# Antibody replacements against a CENP-V/GFA domain-containing protein

The target is a CENP-V/GFA domain-containing protein from Pseudomonadota.

Target sequence: MEARCQCGQLSARLPGPSAVVIACHCSDCQRRSGAPFGVLAYYPEDRVGITGEATRYVRPTATGGTFETFFCPRCGSTVYARAGKHPTSIGIAVGAICDPTYPAPVRSVWEQSRHDWVVIPEPAQHFPQGRS

Starting antibody Fv (chains H: and L:, each numbered sequentially; target residues carry no prefix): VH: EVKLVESGGGLVKLGGSLKLSCAASGFKFIHYFMSWVRQTPEKRLELVAAIYPGGNYAYYPDTVKGLFTISRDNAKNTLYLQMSRLKSEDTALYYCTRLDTEIEYGLYIDYWGQGTSVTVSS VL: DIVLTQSTSSLSASLGDRVTITCRASQDIYGYLSWYQQRPDGTVKLLIYYASNLHSGVPSRFSGSGSGTDYSLTITNLEQEDIATYFCQQTFDELAITFGGGTKLEIK

In silico complex, binder last:
């Protein structure tokens, strides 16, 4: 299973579908993804093989620590991210996997900023902010 | 209080079939991964099957792949295990288990039922 | 599949003792290891997840440690209710869950 940027030079080799797929509606995830919400699939970092060149963007988070976004410098696609509070995990952009059979989110977080017309299906657990 | 109650175990002949059920209560069943874990007469614990909250994805170890089917009815808060072509090595105590997920910690079993006994005899 | 080995199958100790139970993985599992207590009546409870995190409601005399392939569960001030079999379990391979063979703890 592979996640890749539009041009293909930045890619991630994945062992299979993740058990931790999260839709996030916070303003930073909206701006990062360029969509009304972002979806990341989390893996143990050591199970993911990254190939290619990425540009790193770092921001502080509201809960302290950092959030790092990695996107292709050639085509602009975000492929993966890292949160400082989860140092052993890597988040893979589900859009970069580009597989309509990929598992749906198990959680939908920061729904206080969710666009009214966006519906995340019921199997997902819904939260106004992070998982408390 | 989280409660998992297994049923449907019993004595079954070699090559036979059996369907186990697990009634879940005390939590929102639809939000959780679920699994079946069995304990053999030798007291070994083995995963039998696991299923995603939506029921669309399941995992089976090679030992039972193609023989057992895990399913869930989220409207009835019930987990199932359909077992077929049963062998003597399928004799075990079958536990219903709930799994939780965390970004940092992945997936882990946080609650177990009391188990239902399956005995396969010739 | 990732094999977990609990080299000690049975262990005897006295009330008040400190006991350490070990679990070895066939490969690095990066801390994705849980510990379970199975009481004589068959009741199974989570003690520790992600190598060292104490599950809610578990007494602080239980602790977990380890990294790489080698993990331990430690019980201090051993009490009568600690008579049980202790199993380790890995989830590094996500849904491909495997368990150790168990360590039965008895009080002298």

All structures here are computed, and every statement about binding is a prediction drawn from a modeled interface, not a measurement.

## L:E94Q

L:E94 only brushes the target, around P17 to A19, Y42 to P44 and R47. What happens when its acid becomes an amide?

Predicted affinity rises sharply, and this candidate becomes the working design. L:Q94 hydrogen-bonds to the backbones of A19 and Y42 and packs against P44. An amide can donate hydrogen bonds as well as accept them, which probably suits this stretch of backbone better than a carboxylate does.

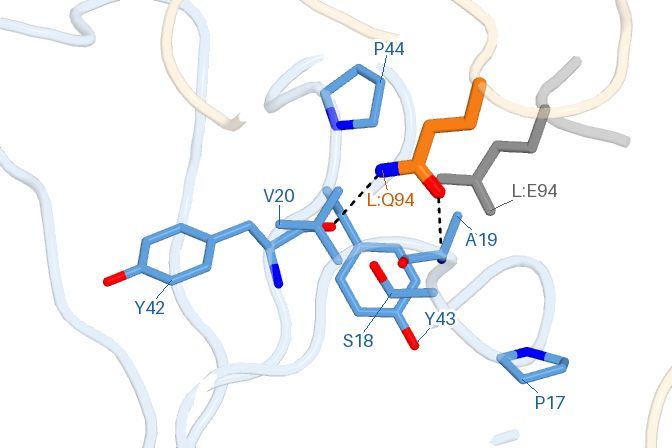
L:E94Q near A19, Y42 and P44, with the old side chain gray, the new one orange and target residues blue. In every panel, a dashed line is a polar contact in that particular model; the description keeps to bonds found in a majority of the models.

## H:Y52N, H:Y57P and L:L95I

H:Y52 bonds to the backbone of P17 and S18 and rests on S18, A19 and P103. H:Y57 lies against P17 and T101 to P103, bonding to the backbone of T101 and Y102, while L:L95 grazes A19. How does replacing all three fare?

The combination is computed to be unfavorable and is dropped. None of the new residues holds a steady target contact. Losing the tyrosines is the likeliest cause, though the replacements are not separated.

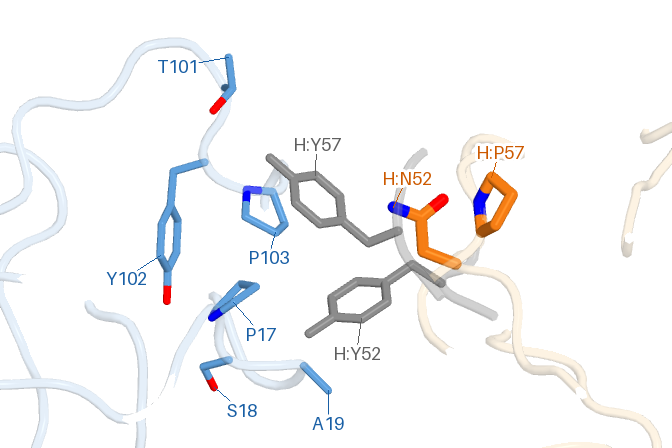
H:Y52N and H:Y57P beside P17 to A19 and T101 to P103.

## H:Y57R

What if H:Y57 alone, with its packing and backbone bonds around T101 to P103, gives way to arginine?

This replacement is predicted to be damaging, so the tyrosine stays. H:R57 still reaches the T101 backbone and P103 but loses P17 and Y102, and nearby H:Y52 gives up some contacts too. A flat ring seems to cover these proline-containing loops better than a flexible, charged chain.

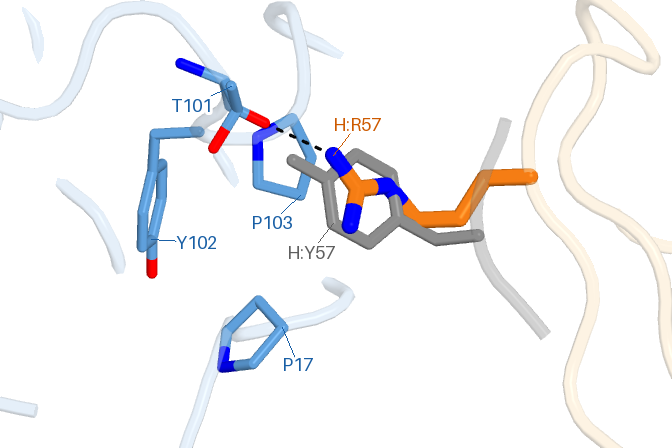
H:Y57R with P17, T101, Y102 and P103.

## H:E102D

H:E102 packs against R131 and forms a salt bridge with it. Does a shorter acid make a difference?

Predicted affinity holds level, and the working design is unchanged. H:D102 retains the salt bridge without the packing, suggesting that charge matters more than length here.

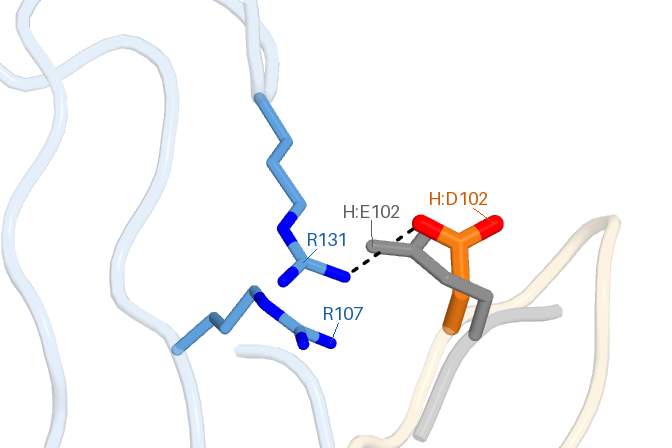
H:E102D near R107 and R131.

## L:Y32D

L:Y32 makes only glancing contact with T88. What follows from exchanging its ring for a small acid?

The exchange is predicted to be tolerated, without gain, and is not kept. L:D32 has no steady target contact, but the tyrosine apparently offered little to lose.

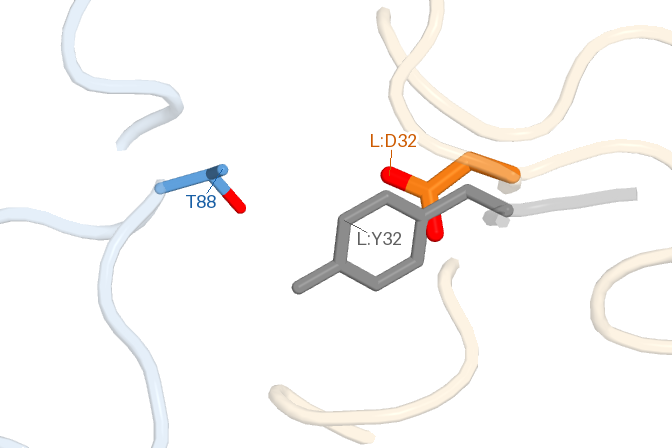
L:Y32D beside T88.

## H:Y52V, H:T101W and L:Q94V

H:Y52 engages P17 to A19 and P103, the backbone of H:T101 bonds to R107 and R131, and L:Q94 bonds to A19 and Y42 beside P44. What do two valines and a tryptophan do in their places?

Predicted affinity falls steeply, and the candidate is discarded. The complex cannot be modeled reliably, so there are no new contacts to read. Valine side chains cannot hydrogen-bond and tryptophan may be too bulky, but no single replacement can be blamed.

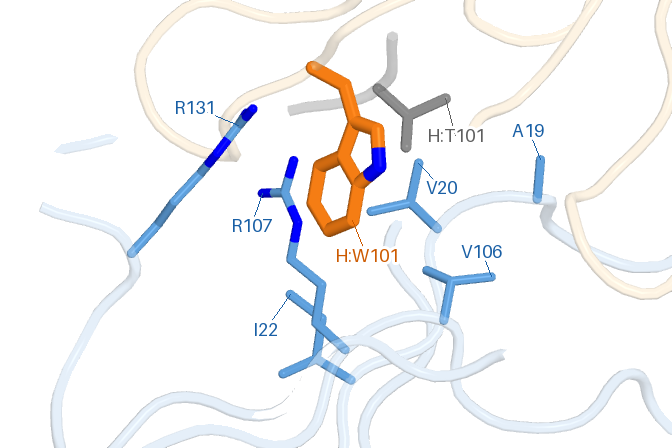
H:T101W among A19, V20, I22, V106, R107 and R131.

## H:T101I

H:T101 holds R107 and R131 through its backbone. How does isoleucine, likewise branched but nonpolar, compare?

Isoleucine is predicted to be advantageous and joins the working design. H:I101 preserves the backbone bonds and adds packing against A19 and V20. Those small hydrophobic residues plausibly favor a hydrocarbon neighbor over a hydroxyl.

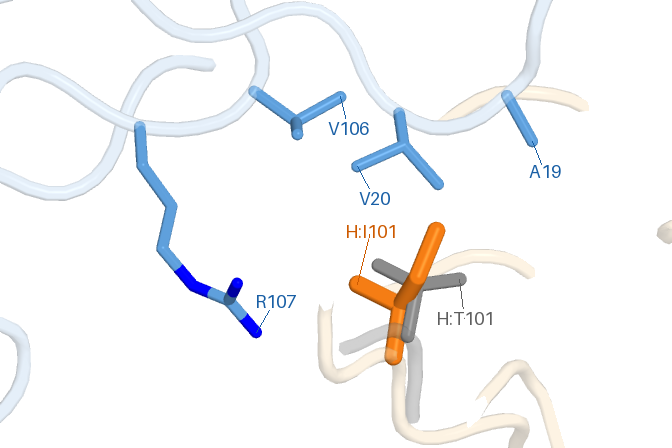
H:T101I with A19, V20, V106 and R107.

## L:Y30H

L:Y30 leans on T88. What does a smaller, more polar ring bring?

There is no appreciable change in predicted affinity, so the tyrosine remains. L:H30 still touches T88 and adds a hydrogen bond to D46. That bond may be worth little more than the bonds to water it displaces.

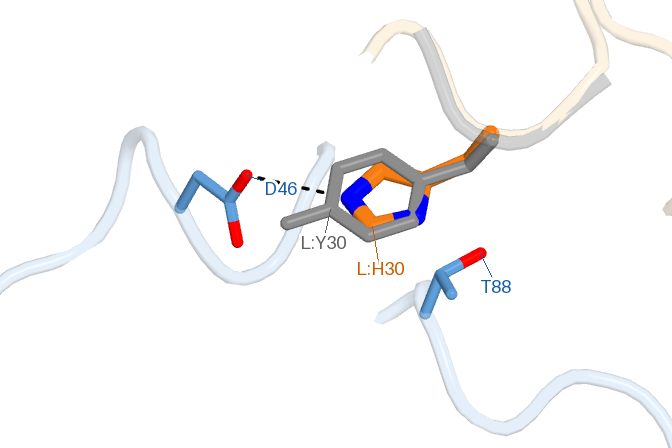
L:Y30H with D46 and T88.

## L:D93S

L:D93 forms a salt bridge with R47. What is the effect of a neutral serine?

It is computed to be strongly unfavorable and is set aside. L:S93 scarcely reaches R47, and the salt bridge is gone. Since this is the only replacement, the charge pair appears to be a major anchor.

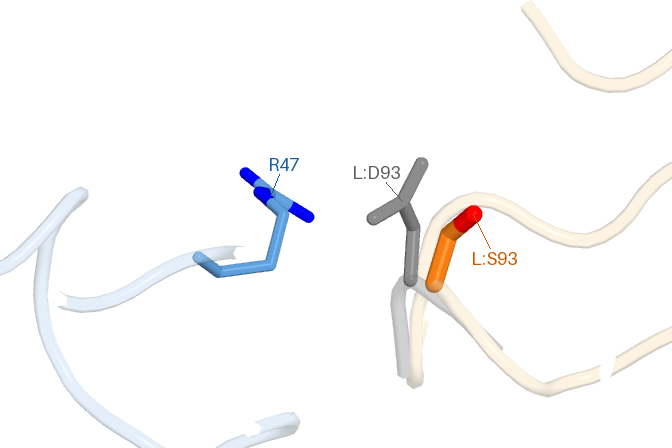
L:D93S beside R47.

## H:E104T, L:Y30S and L:F92Y

H:E104 rests on H86, L:Y30 on T88, and L:F92 on P44, D46 and R47. Each now receives a hydroxyl-bearing replacement, with what result?

Predicted affinity falls, and the working design stands. H:T104 hydrogen-bonds to H86, while L:S30 and L:Y92 both bond to D46. Meanwhile, packing is lost between H:Y52 and S18, H:I101 and A19, and H:E102 and R131. Other contacts appear as well, so the cause is unclear, but extra hydrogen bonds evidently guarantee nothing.

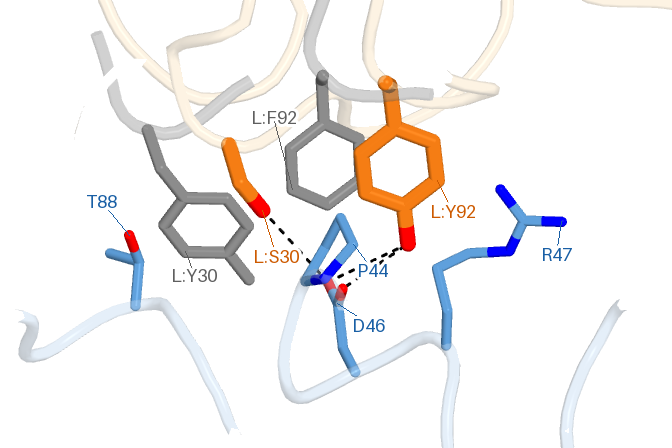
L:F92Y and L:Y30S near P44, D46, R47 and T88.

## H:I101P, H:E102D and H:E104K

H:I101 packs on A19 and V20 and bonds to R107 and R131, H:E102 pairs with R131, and H:E104 touches H86. How does the loop respond to a proline, a shorter acid and a charge reversal?

Together they are predicted to be tolerated, with no advantage, and are not carried forward. H:P101 packs on V106 and keeps the backbone bond to R107, H:D102 maintains the salt bridge, and H:K104 still touches H86. H:I103 picks up V20, perhaps offsetting the packing that H:I101 supplied.

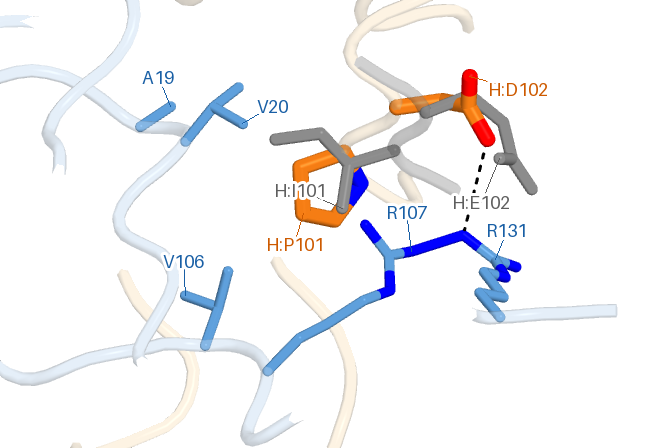
H:I101P and H:E102D with A19, V20, V106, R107 and R131.

## H:L107V, L:Y30S and L:F92Y

H:L107 just grazes A19, L:Y30 touches T88, and L:F92 covers P44, D46 and R47. What happens when the same light-chain pair comes with a shortened H:L107?

This set is computed to be favorable, and all three enter the working design. L:Y92 packs on P44 and D46 and hydrogen-bonds to D46, as L:Q27 now does. L:S30 hardly meets T88, and H:V107 has no steady target contact.

The pair's differing outcomes suggest that H:E104T hurts, that H:L107V helps indirectly, or both. The contacts do not settle which.

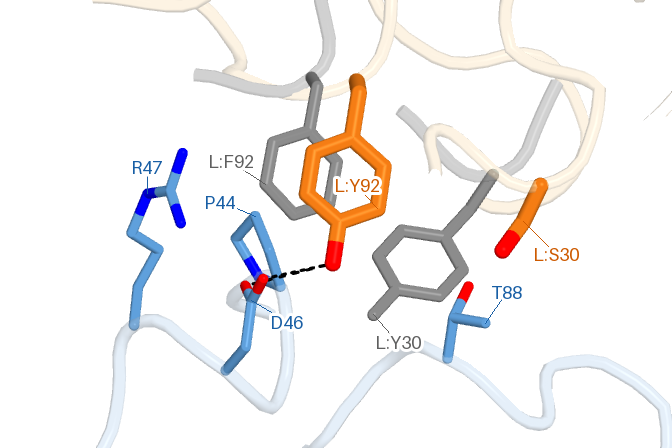
L:F92Y and L:Y30S with P44, D46, R47 and T88.

## H:I30V and L:Y32W

H:I30 packs on P123, and L:Y32 skims T88 and S89. What comes of shrinking the first and enlarging the second?

Predicted affinity rises, and both replacements are adopted. H:V30 touches E122 as well as P123, while L:W32 packs on P44 and hydrogen-bonds to T88. H:E102 also gains a salt bridge with R107. The larger ring may span a gap that tyrosine and aspartate leave open, though neither replacement is tested alone.

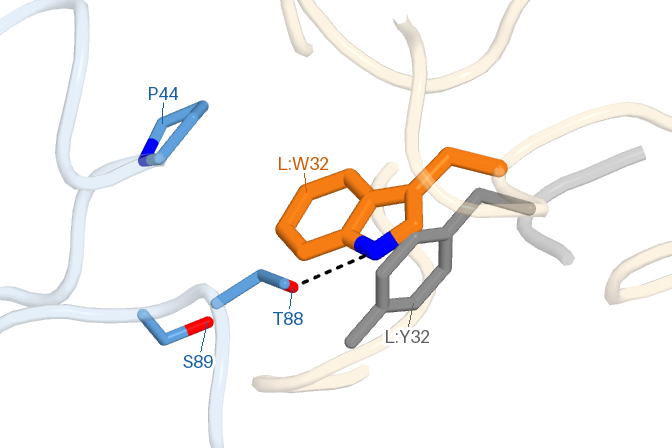
L:Y32W near P44, T88 and S89.

## L:D93E

L:D93 still pairs with R47. What if the charge stays but the side chain lengthens?

The longer acid is predicted to be damaging, so aspartate is retained. L:E93 packs against R47 without forming the salt bridge, and L:Q27 loses its bond to R47. Taken with serine's result, this implies that both the charge and its placement matter.

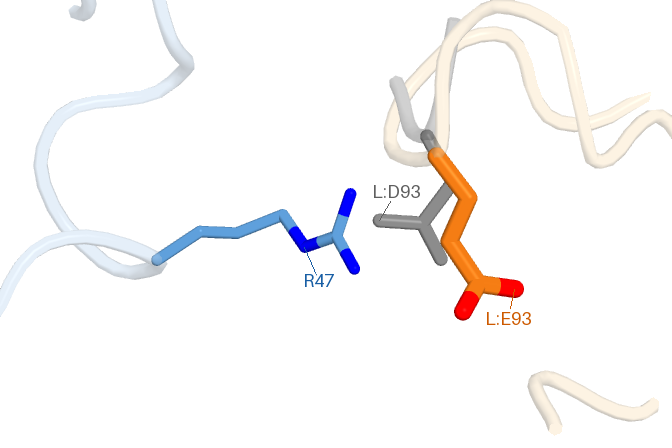
L:D93E beside R47.

## The resulting design

The best design overall carries H:I30V, H:T101I, H:L107V, L:Y30S, L:Y32W, L:F92Y and L:E94Q. Its interface is modeled with confidence, and its predicted affinity is far above that of the start.

Final sequences: VH: EVKLVESGGGLVKLGGSLKLSCAASGFKFVHYFMSWVRQTPEKRLELVAAIYPGGNYAYYPDTVKGLFTISRDNAKNTLYLQMSRLKSEDTALYYCTRLDIEIEYGVYIDYWGQGTSVTVSS VL: DIVLTQSTSSLSASLGDRVTITCRASQDISGWLSWYQQRPDGTVKLLIYYASNLHSGVPSRFSGSGSGTDYSLTITNLEQEDIATYFCQQTYDQLAITFGGGTKLEIK

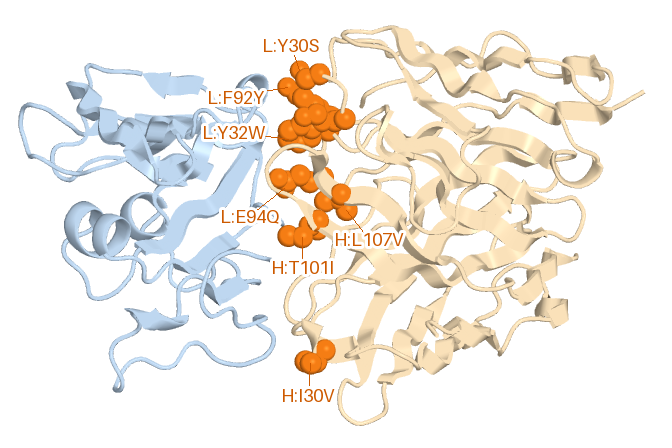
The whole final complex, with the target pale blue, the binder pale orange and side chains that differ from the start as orange spheres.

## What does this target want?

The predictions favor acids facing its arginines: aspartate specifically at L:93 for R47, and either acid at H:102 for R131. They favor an amide at L:94 for the backbone of A19 and Y42, and a moderately sized hydrophobe at H:101 near V20, with its backbone bonded to R107 and R131.

Tyrosine is preferred at H:57 against T101 to P103, and probably at H:52 beside S18 and A19. L:Y92 and L:W32 fit around P44, D46 and T88, although their support comes only from combinations. H:F33, H:D100 and H:I103 also carry modeled contacts but are never varied, while L:30 appears permissive.

The predictions argue against neutralizing or lengthening L:D93, returning an acid to L:94, or stripping away the heavy-chain tyrosines. Great bulk at H:101 is suspect, and an added hydrogen bond is not by itself a reason to expect tighter binding.